# Recognition of a nematode MSP domain by a helical minibinder

The target was the MSP (major sperm protein) domain-containing protein of Ditylenchus destructor.

Target sequence: MSLAVIPPAVEVAASGGVTTHRLFSLSAKRLAFKVKSTNNDHYSVNPVYGFIEPTQSAILEVTRLEGPPTKPPGDRLVIQYLEVGADVTDATELFKRGSPPHVKVALIATKKPPGRRY

Starting binder sequence: NLSKEIKKLEKKLDKRQDEVREEYEKNGKNSPKAKRALERFFKQLRKVYLARGSKQGLSKKSIDEAEEQLEEQAKKQ

Here is the predicted structure of the unmutated complex.
């Protein structure tokens, strides 16, 4: 409901690479977020937890580790978020319970070089 | 050059984000003005994605996946 991410899909070499994403707050309130991957063997994220002040954005780095190309149903980042007060300084406990809202990023690993424009 | 154009598009995206927040505060998130500001934000987000993708040479398959995810993000608003 109150978070957007760009790019919402990335293509990376299966052998490795880094992608950068921006998380935009679409809330008048402060957001906390947690970033998960459906494939922790081949992707790592930085940061895992963070905060976004109203009208601001955050930067997320995703590192692809060597592994096989993307298999169905595909790999995703899942970025959970919650509205929080200004007094919250530690996001780690916030995401242990419930079903917080989230947005997803498609992660596509290929053996071909990224290459052709459309 | 293309890097300059992408930076311009990203600055406009920041402006569209601010417009969404301002409309939420003034008129509420369900107001027609807030919904139009949100539509403009996602339209700009798509422009930034496509401009960055053209610099990188993304495949049609990747672009199709991105369009699907952008539609999902917009629906959640």
């Amino acid at each position: 409901m109150s978070l957007a991410v760009i790019p919402p899909a990335v293509e990376v070499a299966a052998s490795g690479g880094v992608t950068t994403h921006r998380l935009f707050s679409l809330s008048a309130k402060r957001l906390a977020f947690k970033v998960k991957s459906t494939n922790n063997d081949h992707y790592s994220v930085n940061p895992v937890y963070g905060f976004i002040e109203p009208t601001q954005s955050a930067i997320l780095e995703v590192t692809r580790l060597e592994g096989p190309p993307t298999k169905p149903p595909g790999d995703r980042l899942v970025i959970q978020y919650l509205e929080v007060g200004a007094d919250v300084t530690d996001a780690t406990e916030l995401f242990k319970r419930g079903s917080p809202p989230h947005v997803k990023v498609a992660l596509i690993a290929t053996k071909k070089p990224p290459g052709r424009r459309y | 050059n293309l890097s300059k154009e992408i930076k311009k598009l990203e600055k406009k995206l920041d402006k569209r984000q601010d417009e969404v927040r301002e409309e939420y505060e003034k008129n509420g998130k369900n107001s027609p003005k807030a919904k139009r500001a949100l539509e403009r934000f996602f339209k700009q987000l798509r422009k930034v994605y496509l401009a960055r993708g053209s610099k990188q040479g993304l495949s049609k398959k990747s672009i199709d996946e991105a369009e699907e995810q952008l539609e999902e993000q917009a629906k959640k608003q």

All structures and binding effects described here came from computation, not measurement.

## Helix 3 and the target's N-terminal strand

The first candidate changed the binder's Gln73 to Phe, and its predicted affinity was far lower than that of the starting design. Gln73 had rested against the target's Ala4 and Val103 and hydrogen-bonded to the backbone of Val5. A phenyl ring cannot make that bond, which may explain why no reliable pose emerged.

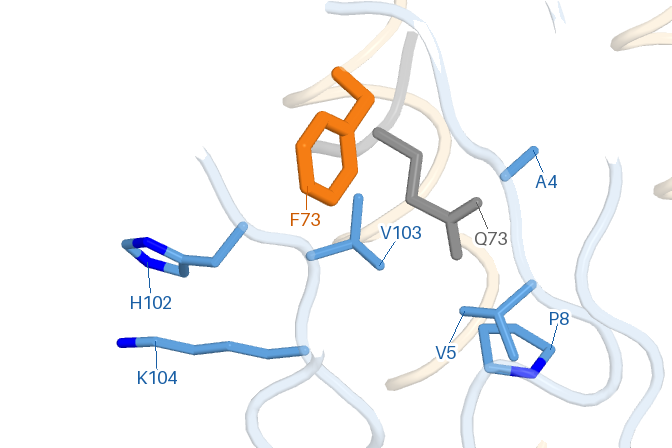
Gln73 to Phe, overlaid on the earlier pose near target Ala4, Val5 and Val103, with the old side chain gray, the new one orange and target residues blue. Throughout, dashed lines are the polar contacts of just the one model drawn; the text goes by what most predictions agree on, which may be fewer bonds.

## Contacts along the three helices

Changing Gln17 to Leu together with Glu65 to Ile brought a predicted improvement, and this pair became the running best. In helix 1, leucine gave up hydrogen bonds to the backbone of target Ser25 and Gln56 but packed against Phe24, Thr55 and Gln56. In helix 3, isoleucine settled on target Ala9, abandoning a salt bridge to Arg76 and contacts with Ala106 and Ile108. The binder's Tyr24 also reached the target's Leu26–Ala28 loop. Nonpolar packing may have outweighed the lost polar bonds, though neither change could be credited alone.

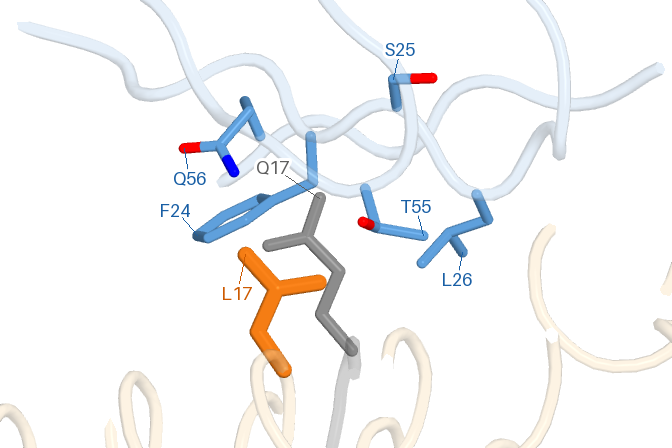
Gln17 to Leu beside target Phe24, Ser25, Thr55 and Gln56.

With Lys76 changed to Arg, the binder was predicted to be on par with the running best. Lysine had only grazed target His102, whereas arginine hydrogen-bonded to its backbone. A bond so near the end of helix 3 may have been worth little, and lysine stayed.

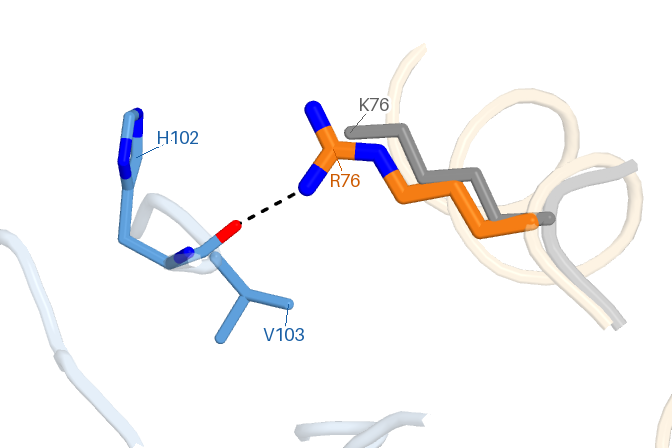
Lys76 to Arg beside target His102 and Val103.

Modelled binding improved, tentatively, after Leu45 was changed to Met, which was carried forward. This helix 2 position had touched target Ile6 and Phe24, and now touched Ala4 and Ile6. Methionine's flexible, unbranched chain plausibly fitted this nonpolar patch more closely.

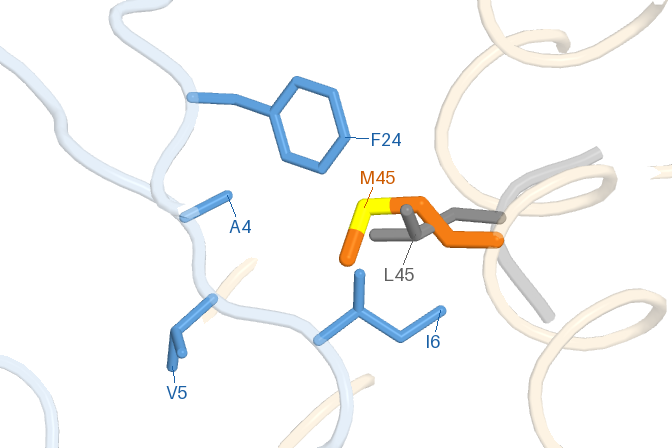
Leu45 to Met among target Ala4, Ile6 and Phe24.

The outcome of changing Asp14 to Glu and Val20 to Thr was a predicted loss of binding. The salt bridge from position 14 to target Arg22 survived, while position 20 traded a faint contact with target Thr55 for one with Leu26. The binder's Leu17 and Arg21 both left Thr55 for the target's Ser25–Ala28 stretch. Helix 1 seemed to sit less favorably, and both changes were dropped.

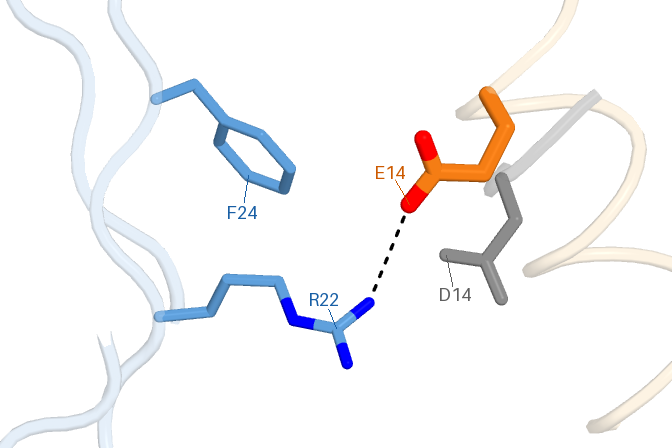
Asp14 to Glu beside target Arg22 and Phe24.

The candidate combining Leu38 to Phe with Leu70 to Arg had far lower predicted affinity than the running best. The leucines had covered target Leu26 and Pro8, respectively, and without them no dependable pose was found. Extra bulk at the first site or charge at the second could have been responsible.

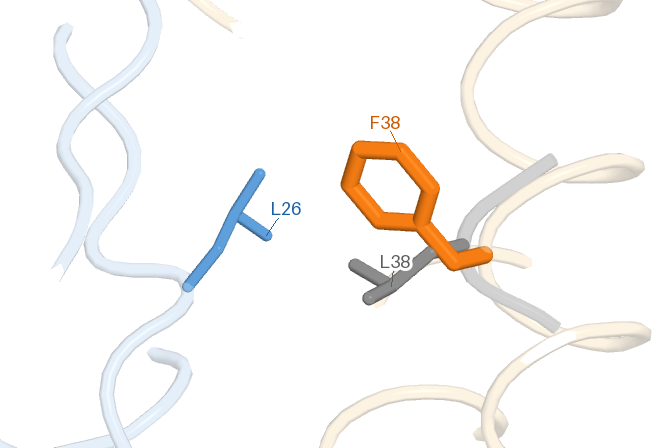
Leu38 to Phe, overlaid on the earlier pose beside target Leu26.

## Helix 3 at the edge of the sheet

Changing Gln73 to Asp was a large predicted setback. Glutamine's contact with target Ala4 and its bond to the Val5 backbone gave way to an uncertain pose. Aspartate is shorter and, like phenylalanine, has no side-chain hydrogen-bond donor, so both results suggested that the strand's edge needed glutamine's amide.

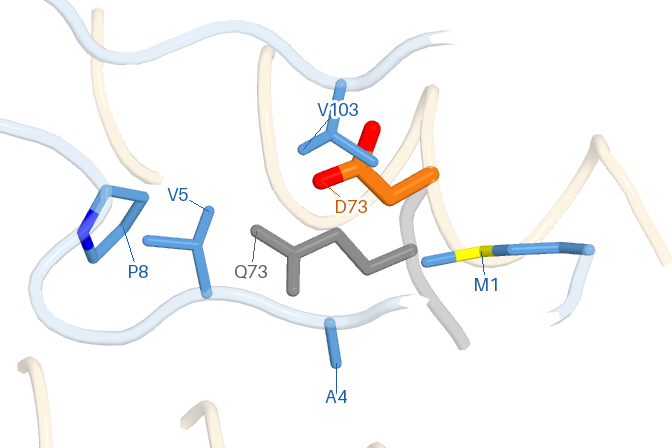
Gln73 to Asp near target Ala4, Val5 and Val103.

Changing Gln69 to Phe gave a binder likely on par with the running best in the models. Glutamine had leaned on target Pro8, while the ring reached Arg76, Lys104, Val105 and Ala106. The binder's Glu72 gained a salt bridge to target Lys104, but its Leu70 lost Pro8. Gains and losses may have cancelled, and the change was set aside.

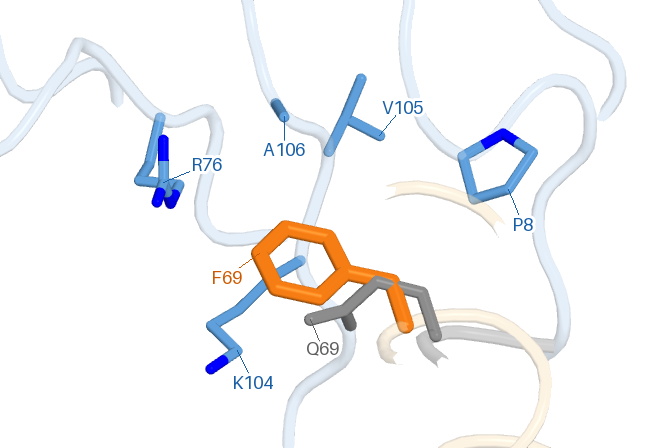
Gln69 to Phe near target Pro8, Arg76 and Lys104 to Ala106.

Predicted binding was tentatively unchanged after Gln69 was changed to Met. Methionine kept target Pro8 and added Lys104, Val105 and Ala106. The contacts did not explain why this wider coverage earned nothing, and glutamine remained.

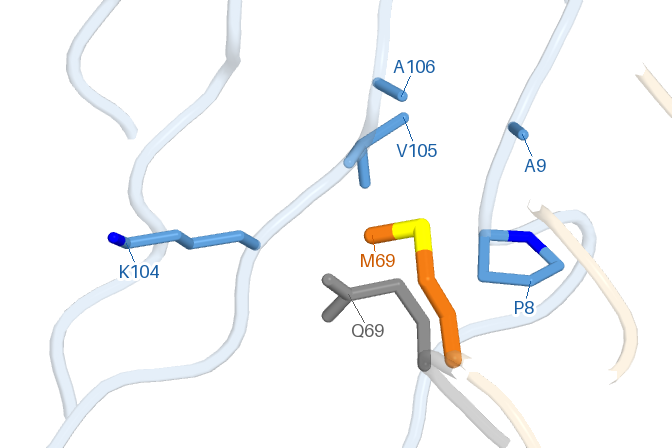
Gln69 to Met near target Pro8 and Lys104 to Ala106.

## Helix 2 and the following loop

Changing Tyr49 to Asp along with Leu58 to Met produced a large loss of computed binding. Tyrosine had spanned target Ile6, Pro7 and Pro8, and leucine had lain against Glu11. Neither replacement held a stable contact, and the binder shifted, with helix 1 losing target Thr55 and Gln56. A small charged residue is a poor match for a nonpolar ridge, though the loop change may also have contributed.

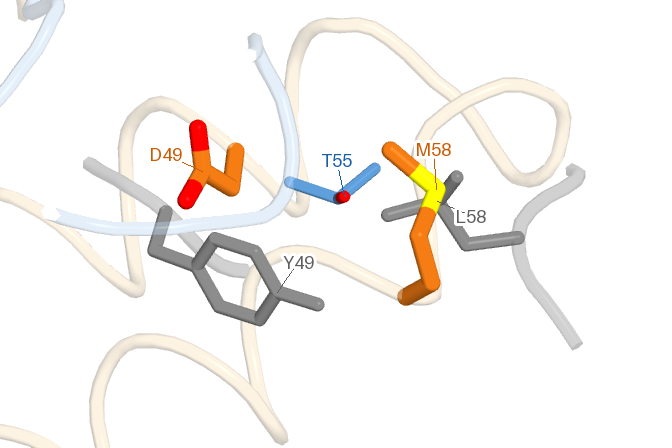
Tyr49 to Asp and Leu58 to Met, with the old binder overlaid on the new pose and target Thr55 drawn.

Predicted affinity fell far below the running best when Phe41 was changed to Tyr and Ser59 to Thr. The binder docked differently, and the ring at position 41 moved from target Phe24 and Leu26 to Pro8. Serine's backbone and side-chain hydrogen bonds to target Glu11 were lost. Either a hydroxyl in a nonpolar patch or an added methyl in the loop might have disturbed the fit.

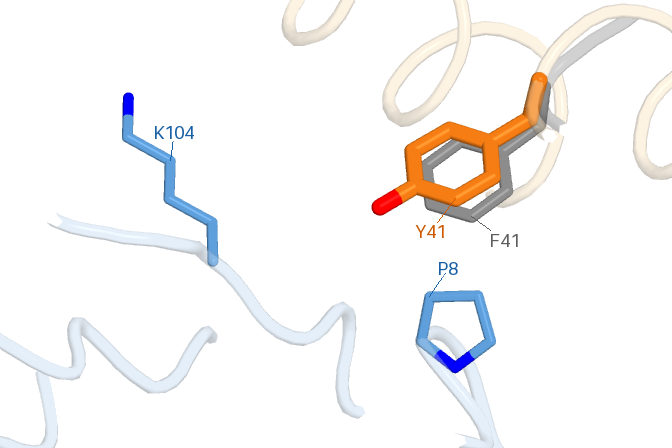
Phe41 to Tyr, with the old binder overlaid on the new pose near target Pro8 and Lys104.

Pairing Met45 to Phe with Ser59 to Asn was a severe setback in the calculations, leaving no trustworthy pose. Methionine had fitted against target Ala4 and Ile6, where a rigid ring may have been too bulky. Serine's bonds to target Glu11 were also at stake, so the cause remained unresolved.

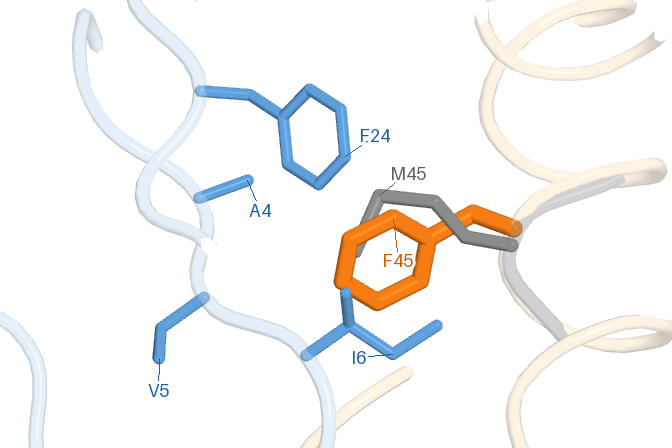
Met45 to Phe among target Ala4, Ile6 and Phe24.

Changing Leu38 to Val and Met45 to Thr gave a binder predicted to be poorer than the running best. Valine scarcely reached target Leu26, and threonine kept Ile6 but not Ala4. The binder's Val48 and Tyr49 also lost target Ile6, although its Arg52 gained a bond to the backbone of target Thr20. The shorter side chains appeared to loosen helix 2's packing.

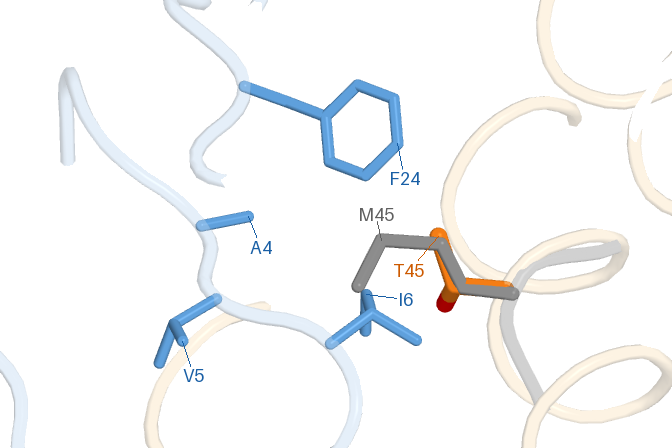
Met45 to Thr among target Ala4, Ile6 and Phe24.

Modelled binding after Leu38 was changed to Val alone was tentatively unchanged, and leucine was retained. The contact with target Leu26 again faded, apparently at little cost. This pointed to Thr45, short and polar in a nonpolar site, as the likelier source of the preceding loss.

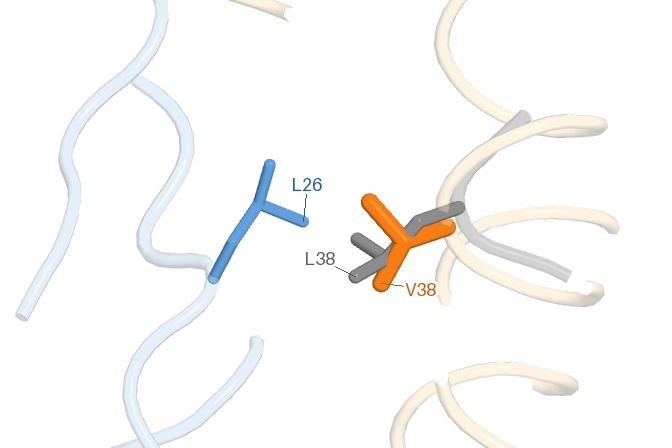
Leu38 to Val beside target Leu26.

## Around the target's Ala9 to Glu11

The outcome of changing Ser62 to Thr was a predicted gain in binding, making this candidate the running best. At the start of helix 3, threonine preserved serine's hydrogen bond and packing with target Glu11 and added contacts with Ala9 and Ile108. The binder's Tyr49 also gained a bond to the target's Ala9 backbone. The extra methyl probably filled space without sacrificing the hydroxyl's partner.

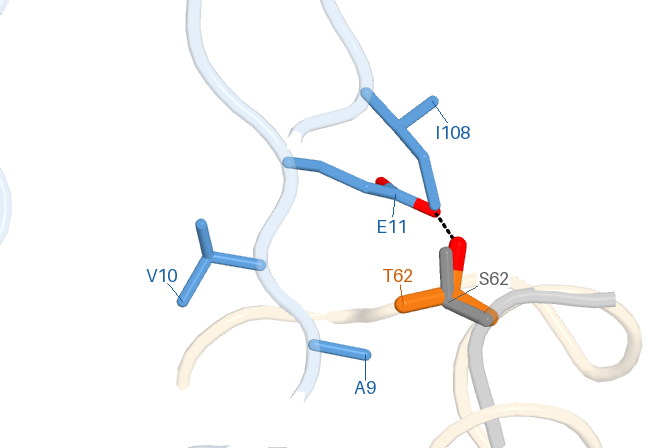
Ser62 to Thr among target Ala9, Glu11 and Ile108.

The candidate changing Arg52 to Trp had a predicted affinity similar to the running best and was not adopted. Arginine, in helix 2, had just brushed target Thr20, while tryptophan lay against Pro7 and Val10. Why that packing brought no benefit was not evident from the contacts.

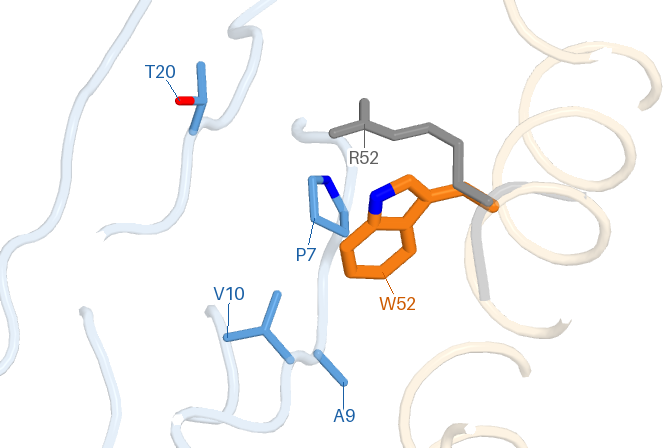
Arg52 to Trp near target Pro7, Val10 and Thr20.

## What the target favored

The best design overall carried Gln17 to Leu, Leu45 to Met, Ser62 to Thr and Glu65 to Ile. It was predicted to bind far better than the starting design, with a confidently modelled interface.

Final binder sequence: NLSKEIKKLEKKLDKRLDEVREEYEKNGKNSPKAKRALERFFKQMRKVYLARGSKQGLSKKTIDIAEEQLEEQAKKQ

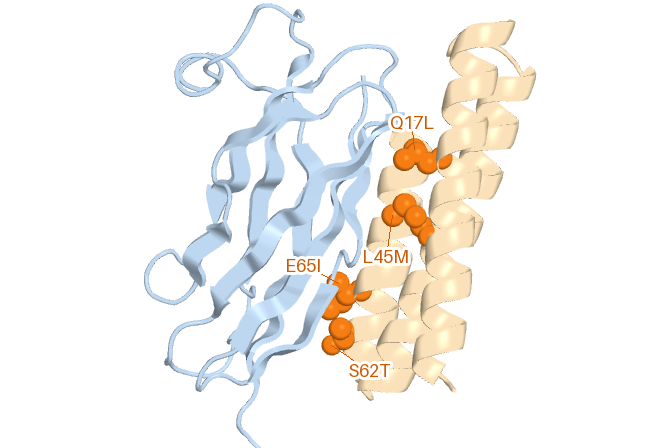
The final complex, with the target pale blue, the binder pale orange and side chains that differ from the start as orange spheres.

The predictions favored nonpolar cover over the target's Ala4, Ile6, Pro8, Phe24 and Leu26, supplied by binder Phe41, Phe42, Met45, Tyr49 and Leu70. Flexible methionine suited position 45 best, and Leu17 and Ile65 were favored as a pair. Polar anchors framed this surface: binder Gln73 bonded to the target's Val5 backbone, Asp14 paired with target Arg22, and Ser59 and Thr62 held target Glu11, with position 62 preferring a hydroxyl plus a methyl.

The models argued most clearly against replacing binder Gln73 with a ring or an acid, and probably against a short polar residue at 45. Paired changes also counseled caution with bulk at 38 or 45, charge at 49 or 70, a hydroxyl at 41, and replacement of Ser59. Additional contacts from binder positions 52, 69 and 76 offered no predicted advantage.